# A helical minibinder for a PaaI family thioesterase

The starting design was a helical minibinder of 81 residues, set against a PaaI family thioesterase from Bacteroidota. All structures and binding effects here were computed, not measured.

Starting design: MTFRERIIELAAAEDLSEEEILEKAREIYRDAQELVKEAIESGEFEEFQGAHERKSNVLKQIIQLLAERGFDPDEIAAVFQ

Target: MIINKQESIMTNHVLEFLKTLVGKDLKSSPSPIGVWLNGTLVSIEKGKACIRYIVRKEMTNPLGTLQGGIFTTMMDDALGVAVYSLGEDKLYVTINFYVDFLESVHENDAITIEASVLRKGKSLLNVEIKAINDLNKIVAHGKSNLAVRTVDGLVLPKYEGMEKKYPGLTFQNKD

The two are predicted to dock like this:
């Protein structure tokens, strides 16, 4: 029996959950660094997250500007939420992260970081990240690529001919 | 009774028809989906992640159970509709 398209569409419960958090801080996040950053979820779509951060004194360098490493960490935090919103049972590992710091950000400033999955391939994700201040000015721009590391969630005993009979399933080899 | 216990009990069953096995597997998965929906309503990361991970594990265990019993991919896929 062929499943119609409506019945074959998997519900993205991760996205549904994230939508309930819009307007709330992320203090309950399972990510310890995400809790420390204490962003507020501004908006969420499949593959796109906007998170607002307030720069605290401990996030600044001696000149009172947001430390570049912490700035990048905020961008990575928003990227993680955007990727999570894809609702896929996959592990993604960051390959690289490029950041252009375009404007200074100071203690008590707010920035909104928009992370967008631009392309989802079989083995690679490409994400763009923008940081925007309250004057709607871009203060940082970044890109990141992530490798897909499949968590083998479908590990089946291998029987003779199973791969031919069930080509969509993954089988473990006999030791 | 936990999902794991229900799946083990189903896997050990020797007096069920193929239709009964599929039907019970669907019931287990449906119950796991319902817990995810309840956890979404809580708005709590810990509740959601717990329920979502349980559902993912239930799905994986049911696929393994049904494949070991010789169900074909279309029959297995239908359980999760």
């Amino acid at each position: 029996m062929i499943i119609n398209k409506q019945e074959s569409i998997m519900t993205n419960h991760v996205l549904e959950f994230l939508k309930t958090l819009v307007g709330k801080d992320l203090k309950s996040s399972p990510s310890p660094i995400g809790v420390w950053l204490n962003g507020t979820l501004v908006s969420i779509e499949k593959g796109k997250a906007c998170i607002r951060y307030i720069v605290r004194k401990e996030m600044t360098n001696p000149l009172g500007t947001l430390q570049g490493g912490i700035f990048t960490t905020m961008m990575d935090d928003a990227l993680g939420v955007a990727v999570y919103s894809l609702g896929e049972d996959k592990l993604y590992v960051t390959i690289n992260f490029y950041v252009d710091f375009l404007e200074s950000v100071h203690e008590n400033d707010a920035i909104t970081i928009e992370a967008s999955v631009l392309r989802k391939g079989k083995s690679l994700l490409n994400v763009e990240i923008k940081a925007i201040n309250d004057l709607n000015k871009i203060v940082a721009h970044g890109k990141s690529n992530l490798a897909v590391r499949t968590v083998d969630g479908l590990v089946l005993p291998k029987y003779e001919g199973m791969e031919k009979k069930y080509p969509g399933l993954t089988f473990q080899n006999k030791d | 009774m936990t999902f794991r216990e229900r799946i083990i009990e189903l896997a050990a069953a020797e007096d069920l028809s193929e239709e009964e096995i599929l039907e019970k597997a669907r019931e287990i998965y449906r119950d796991a989906q319902e817990l995810v929906k309840e956890a979404i309503e809580s708005g709590e990361f810990e509740e959601f992640q717990g329920a979502h991970e349980r559902k993912s594990n239930v799905l994986k265990q049911i696929i393994q159970l049904l494949a070991e019993r010789g169900f074909d991919p279309d029959e297995i896929a239908a359980v999760f509709q």

The binder's V36 and I40 (helix 2) and F45 and F48 (helix 3) gathered around the target helix bearing H13 and F17. Farther along helix 3, S56 and K60 met target D89, while I63, Q64 and E68 followed the target loop from L154 to Y159. Binder P73 began helix 4 against target Y166.

## Helix 3 and the surface from H13 to D89

Round 1 combined K55A and S56E, giving a poorer predicted binder. Binder K55 had hydrogen-bonded to target H13, and S56 to target D89. The variant could not be placed reliably, so any explanation is tentative: alanine may have left H13 uncovered, or glutamate may have repelled D89.

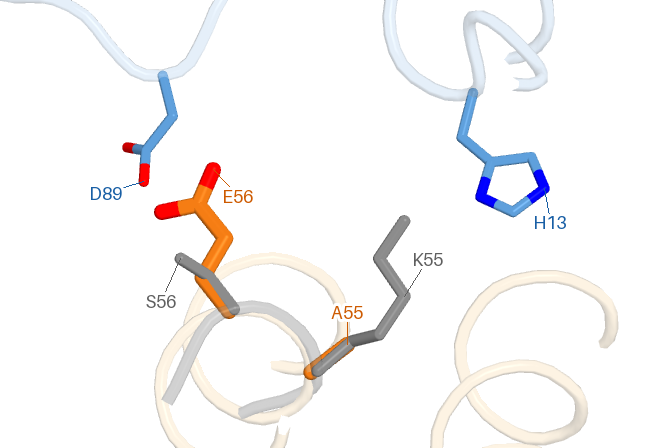
K55A and S56E laid onto the earlier pose near target H13 and D89, with old side chains gray, new ones orange and target residues blue. These views use one predicted model apiece and draw its polar contacts as dashes; the text follows the consensus of the predictions, so the two can differ.

Round 2 made the swap F45W, which was computed to be strongly favorable. The phenylalanine had rested on target F17, L21 and the S28–P30 loop. Tryptophan kept those partners and also reached L18 and Y84, suggesting that its larger ring filled this mostly nonpolar hollow better. Elsewhere, binder A77 gained a backbone hydrogen bond to target Y166. This design became the current lead.

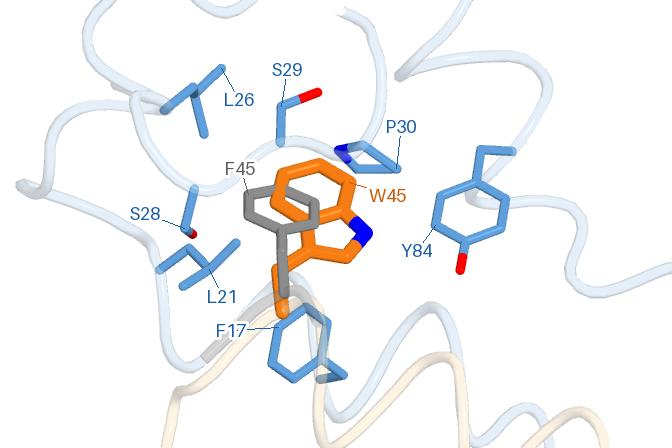
F45W among target F17, L21, L26, S28, S29, P30 and Y84.

## Helices 2 to 4 along the target's N-terminal and C-terminal stretches

With Y29R, V36I and A77D, round 3 came out far behind the current lead in the prediction. Binder Y29 had grazed target I9, whereas arginine found no lasting partner, and I36 sat on target H13 as valine had. D77 formed salt bridges with target K5 and K165 and hydrogen-bonded to Y166, but binder K60 lost touch with target L156. The new charge pairs did not rescue the combination, and the contacts single out no culprit.

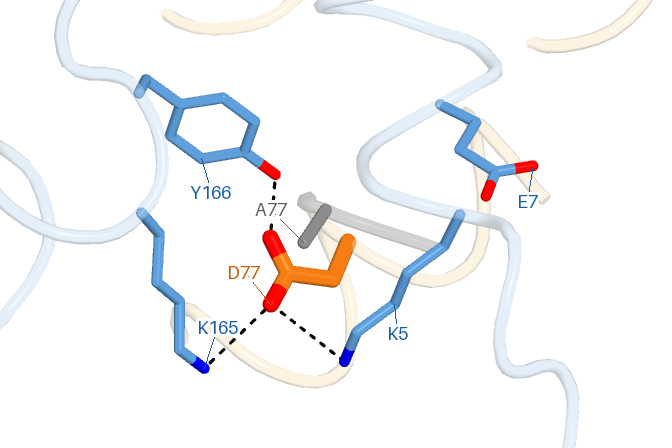
A77D with target K5, E7, K165 and Y166.

The round 4 pair, I40L and W45V, was predicted to be very harmful. Binder I40 had covered target H13, E16 and F17, beside the hollow occupied by W45. No dependable binding arrangement emerged. Valine probably left much of that hollow empty, although the leucine may also have contributed.

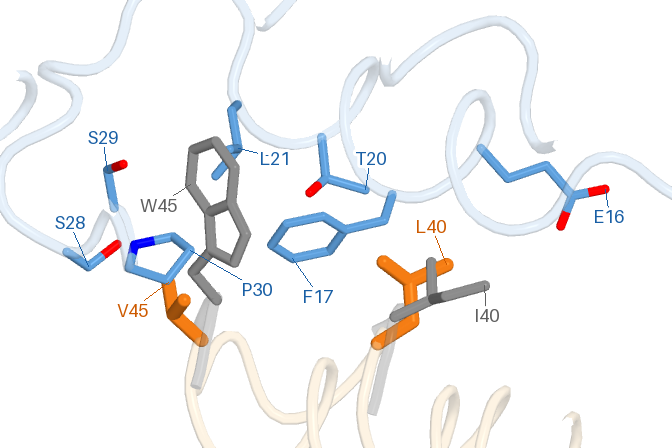
W45V and I40L laid onto the earlier pose, near target E16, F17, T20, L21 and S28–P30.

Round 5 brought together G43F, E68M and P73H and yielded a much poorer predicted binder. The binder shifted on the target. F43 leaned on target T20, which glycine had only brushed, and M68 lay on Y166 and L169, where glutamate had skimmed Y159. H73 traded proline's seat on target M162 and K165 for I2. Despite new hydrogen bonds from binder W45 and Q64, helix 4 lost both its salt bridge from D74 to target K165 and its backbone bond to Y166, which may have outweighed the gains.

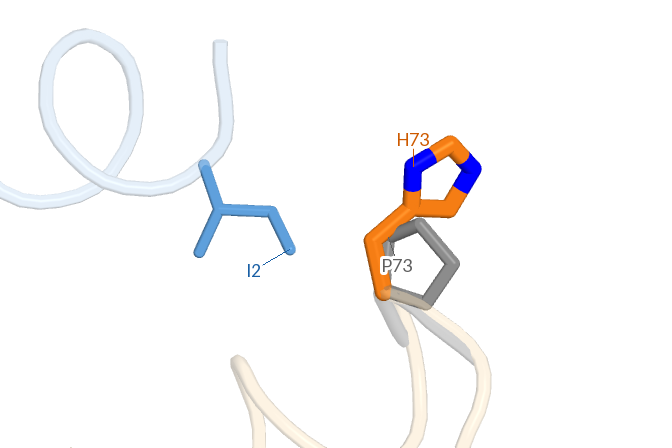
P73H beside target I2, with the old binder laid onto the new pose.

In round 6, L59F with P73N was computed to be unfavorable. Binder L59 had touched target L169, but phenylalanine held no stable contact. N73 left target M162 and K165 and only just reached Y166. The binder again shifted, and either swap could have been responsible.

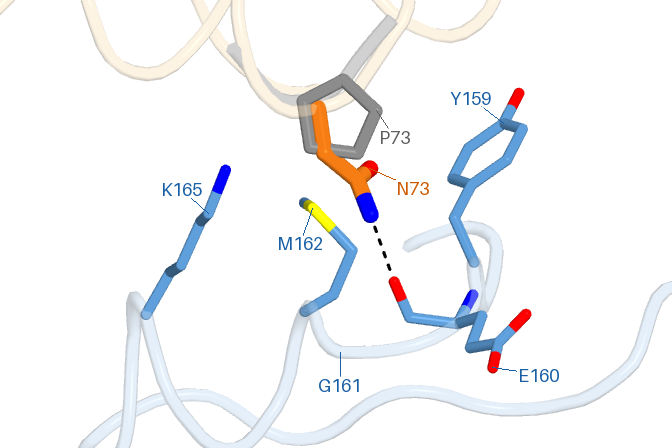
P73N near target Y159, E160, G161, M162 and K165.

## The H13–F17 patch and the charge at D89

I40V, alone in round 7, came out behind in the prediction. Valine, one carbon shorter than isoleucine, stayed on target E16 and F17 but no longer reached H13. In this design that loss apparently mattered more than a new contact between binder A67 and target P157.

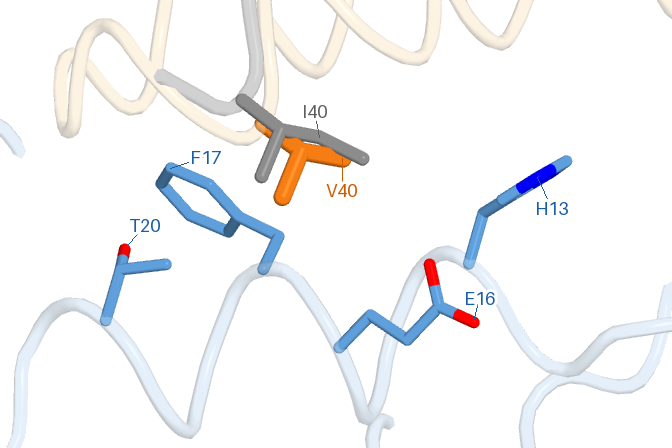
I40V facing target H13, E16, F17 and T20.

Round 8 tested K60L, and the swap was predicted to be severely harmful. Lysine had done two jobs, pairing its charged tip with target D89 and laying its hydrocarbon stem on L154 and L156. Leucine kept the nonpolar contacts and added target L169, but could not form the salt bridge. Leaving D89 without its countercharge was the likely cost.

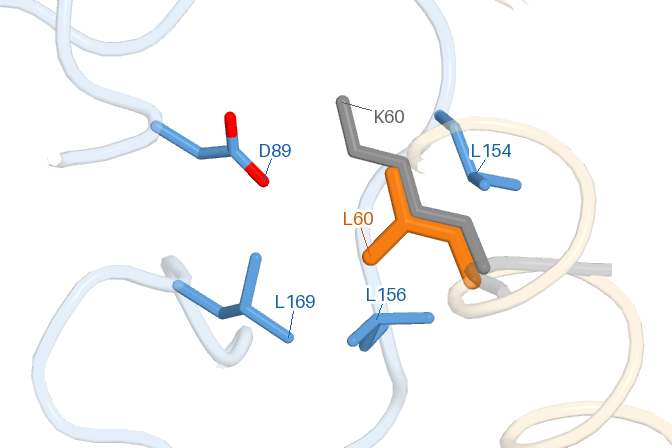
K60L among target D89, L154, L156 and L169.

For round 9, F48S, H52N and Q61N together were computed to be highly unfavorable. Binder F48 had sat on target H13, V14 and F17, H52 on V14, and Q61 at the fringe of L154. The variant's position on the target was uncertain. Replacing a large nonpolar ring with serine seems the likeliest cause, though it was not tested alone.

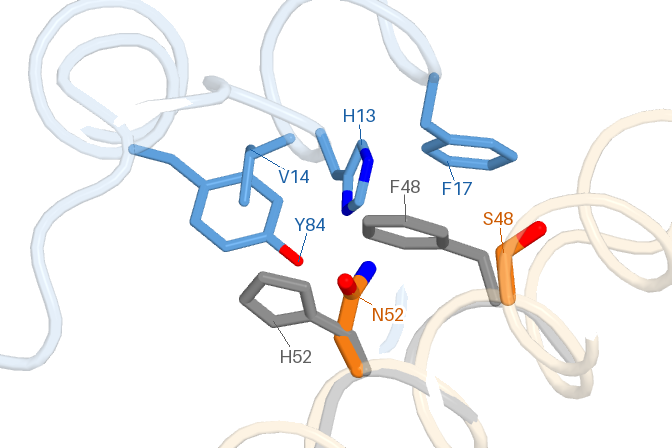
F48S and H52N laid onto the earlier pose, by target H13, V14, F17 and Y84.

Round 10 combined I40M, F48H and I63V and fell far behind in the prediction, again without a trustworthy placement. The swaps altered two binder residues covering target H13 and F17 and shortened one that had rested on L156. Histidine is smaller and more polar than phenylalanine, so the result fits a need for a nonpolar ring at position 48 without proving it.

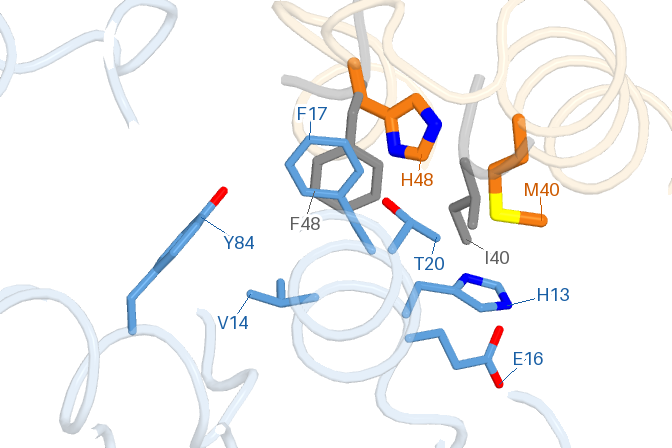
F48H and I40M laid onto the earlier pose, by target H13, V14, E16, F17, T20 and Y84.

## Helix 4, the binder's tail and the middle of helix 3

Q81N in round 11 was predicted to be harmless, with no real gain either, and was not kept. Neither amide at the binder's C-terminus engaged the target persistently.

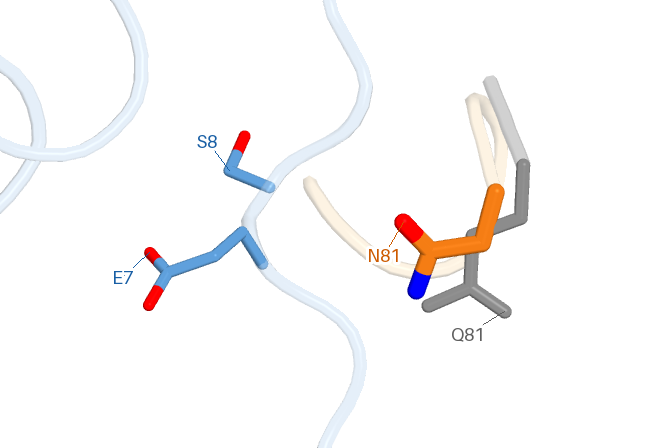
Q81N with target E7 and S8.

Round 12 introduced P73M by itself, producing a poorer predicted binder. Methionine gave up proline's contacts with target M162 and K165 and found no others. Binder A77 also lost its backbone bond to target Y166, and K60 its contact with L156. Histidine and asparagine had vacated the same seat, suggesting that proline's compact, rigid ring helped position the start of helix 4.

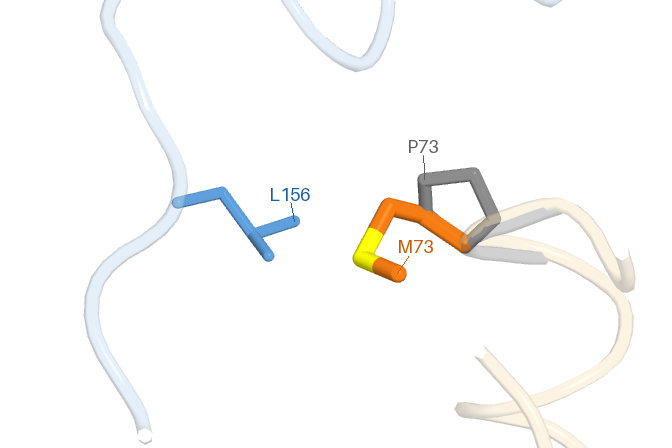
P73M and target L156, with the old binder laid onto the new pose.

The swaps of round 13, K55Y, S56L and A77E, came out ahead in the prediction and were all carried into the current lead. Binder Y55 lay against target H13 and L56 against D89, without the hydrogen bonds their predecessors had made. E77 kept the backbone bond to target Y166, touched I9 and formed a salt bridge with K165. Binder I76 also reached target M162, while H52 left V14. The benefit cannot be assigned to one swap, but those earlier hydrogen bonds were evidently replaceable. Since D77 had also paired with K165 in round 3, that bridge alone did not guarantee a gain.

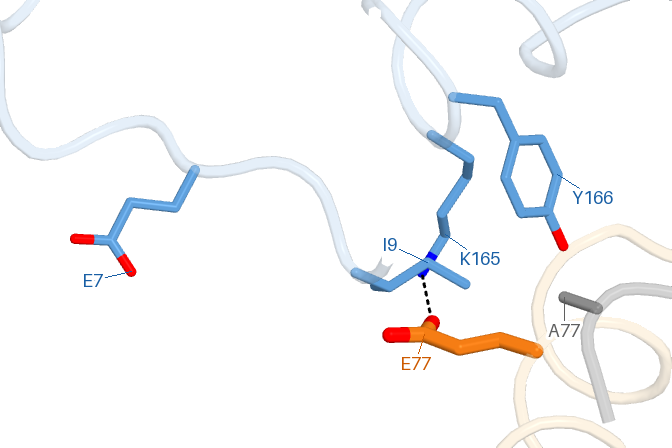
A77E with target E7, I9, K165 and Y166.

## Helix 2 and the P30 loop

Round 14 repeated I40V on the current lead, where it was computed to be roughly neutral, and isoleucine stayed. This time valine retained target H13 along with E16 and F17, which may explain the difference from round 7. Binder I63 and I76 lost contact with target L156 and M162, respectively, at little apparent cost.

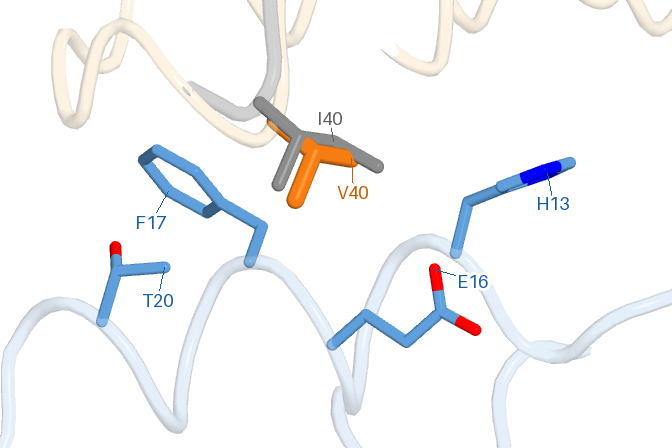
I40V beside target H13, E16, F17 and T20.

Round 15 paired L35E with Q49M, which was predicted to be helpful, and both were kept. Binder position 35 stayed clear of the target with either side chain. M49 lay on target P30 as glutamine had, perhaps offering the proline ring a better nonpolar partner. Farther away, binder I63 gained target L154, Q64 hydrogen-bonded to the backbone of V155, and F71's backbone bonded to Y159. The two swaps' contributions could not be separated.

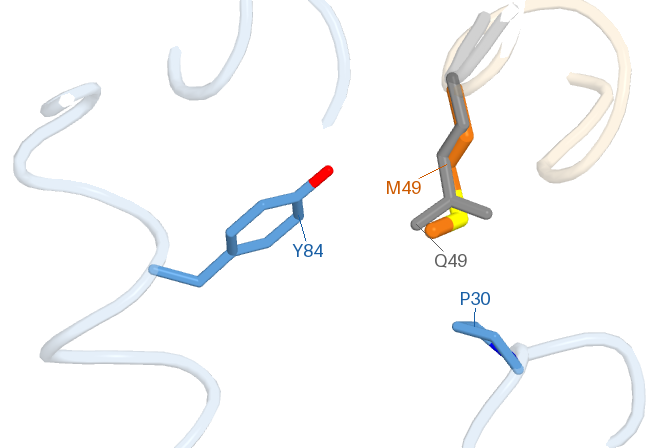
Q49M near target P30 and Y84.

## The resulting interface

The best design carried L35E, F45W, Q49M, K55Y, S56L and A77E. It was a far better predicted binder than the start, with a confidently modelled interface.

Best design: MTFRERIIELAAAEDLSEEEILEKAREIYRDAQEEVKEAIESGEWEEFMGAHERYLNVLKQIIQLLAERGFDPDEIEAVFQ

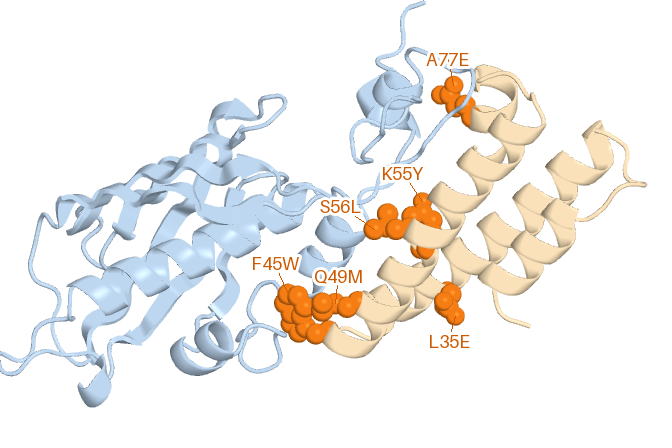
The whole complex, with the target pale blue, the binder pale orange and side chains that differ from the start shown as orange spheres.

The predictions favor tryptophan at binder position 45, filling the hollow lined by target F17, L18, L21, P30 and Y84. They also favor K60 paired with target D89, and P73 seated on M162 and K165. Single swaps support each of these. Isoleucine at 40 was the safer cover for target H13, since valine's effect depended on the surrounding design.

Evidence from combined swaps favors keeping phenylalanine at 48, with bulky side chains at 55 and 56, methionine at 49, and glutamate at 77 near target K165. The predictions argue against small or polar residues at 45 and 48, removing the charge at 60, and replacing the proline at 73. Extra contacts elsewhere did not make up for such losses.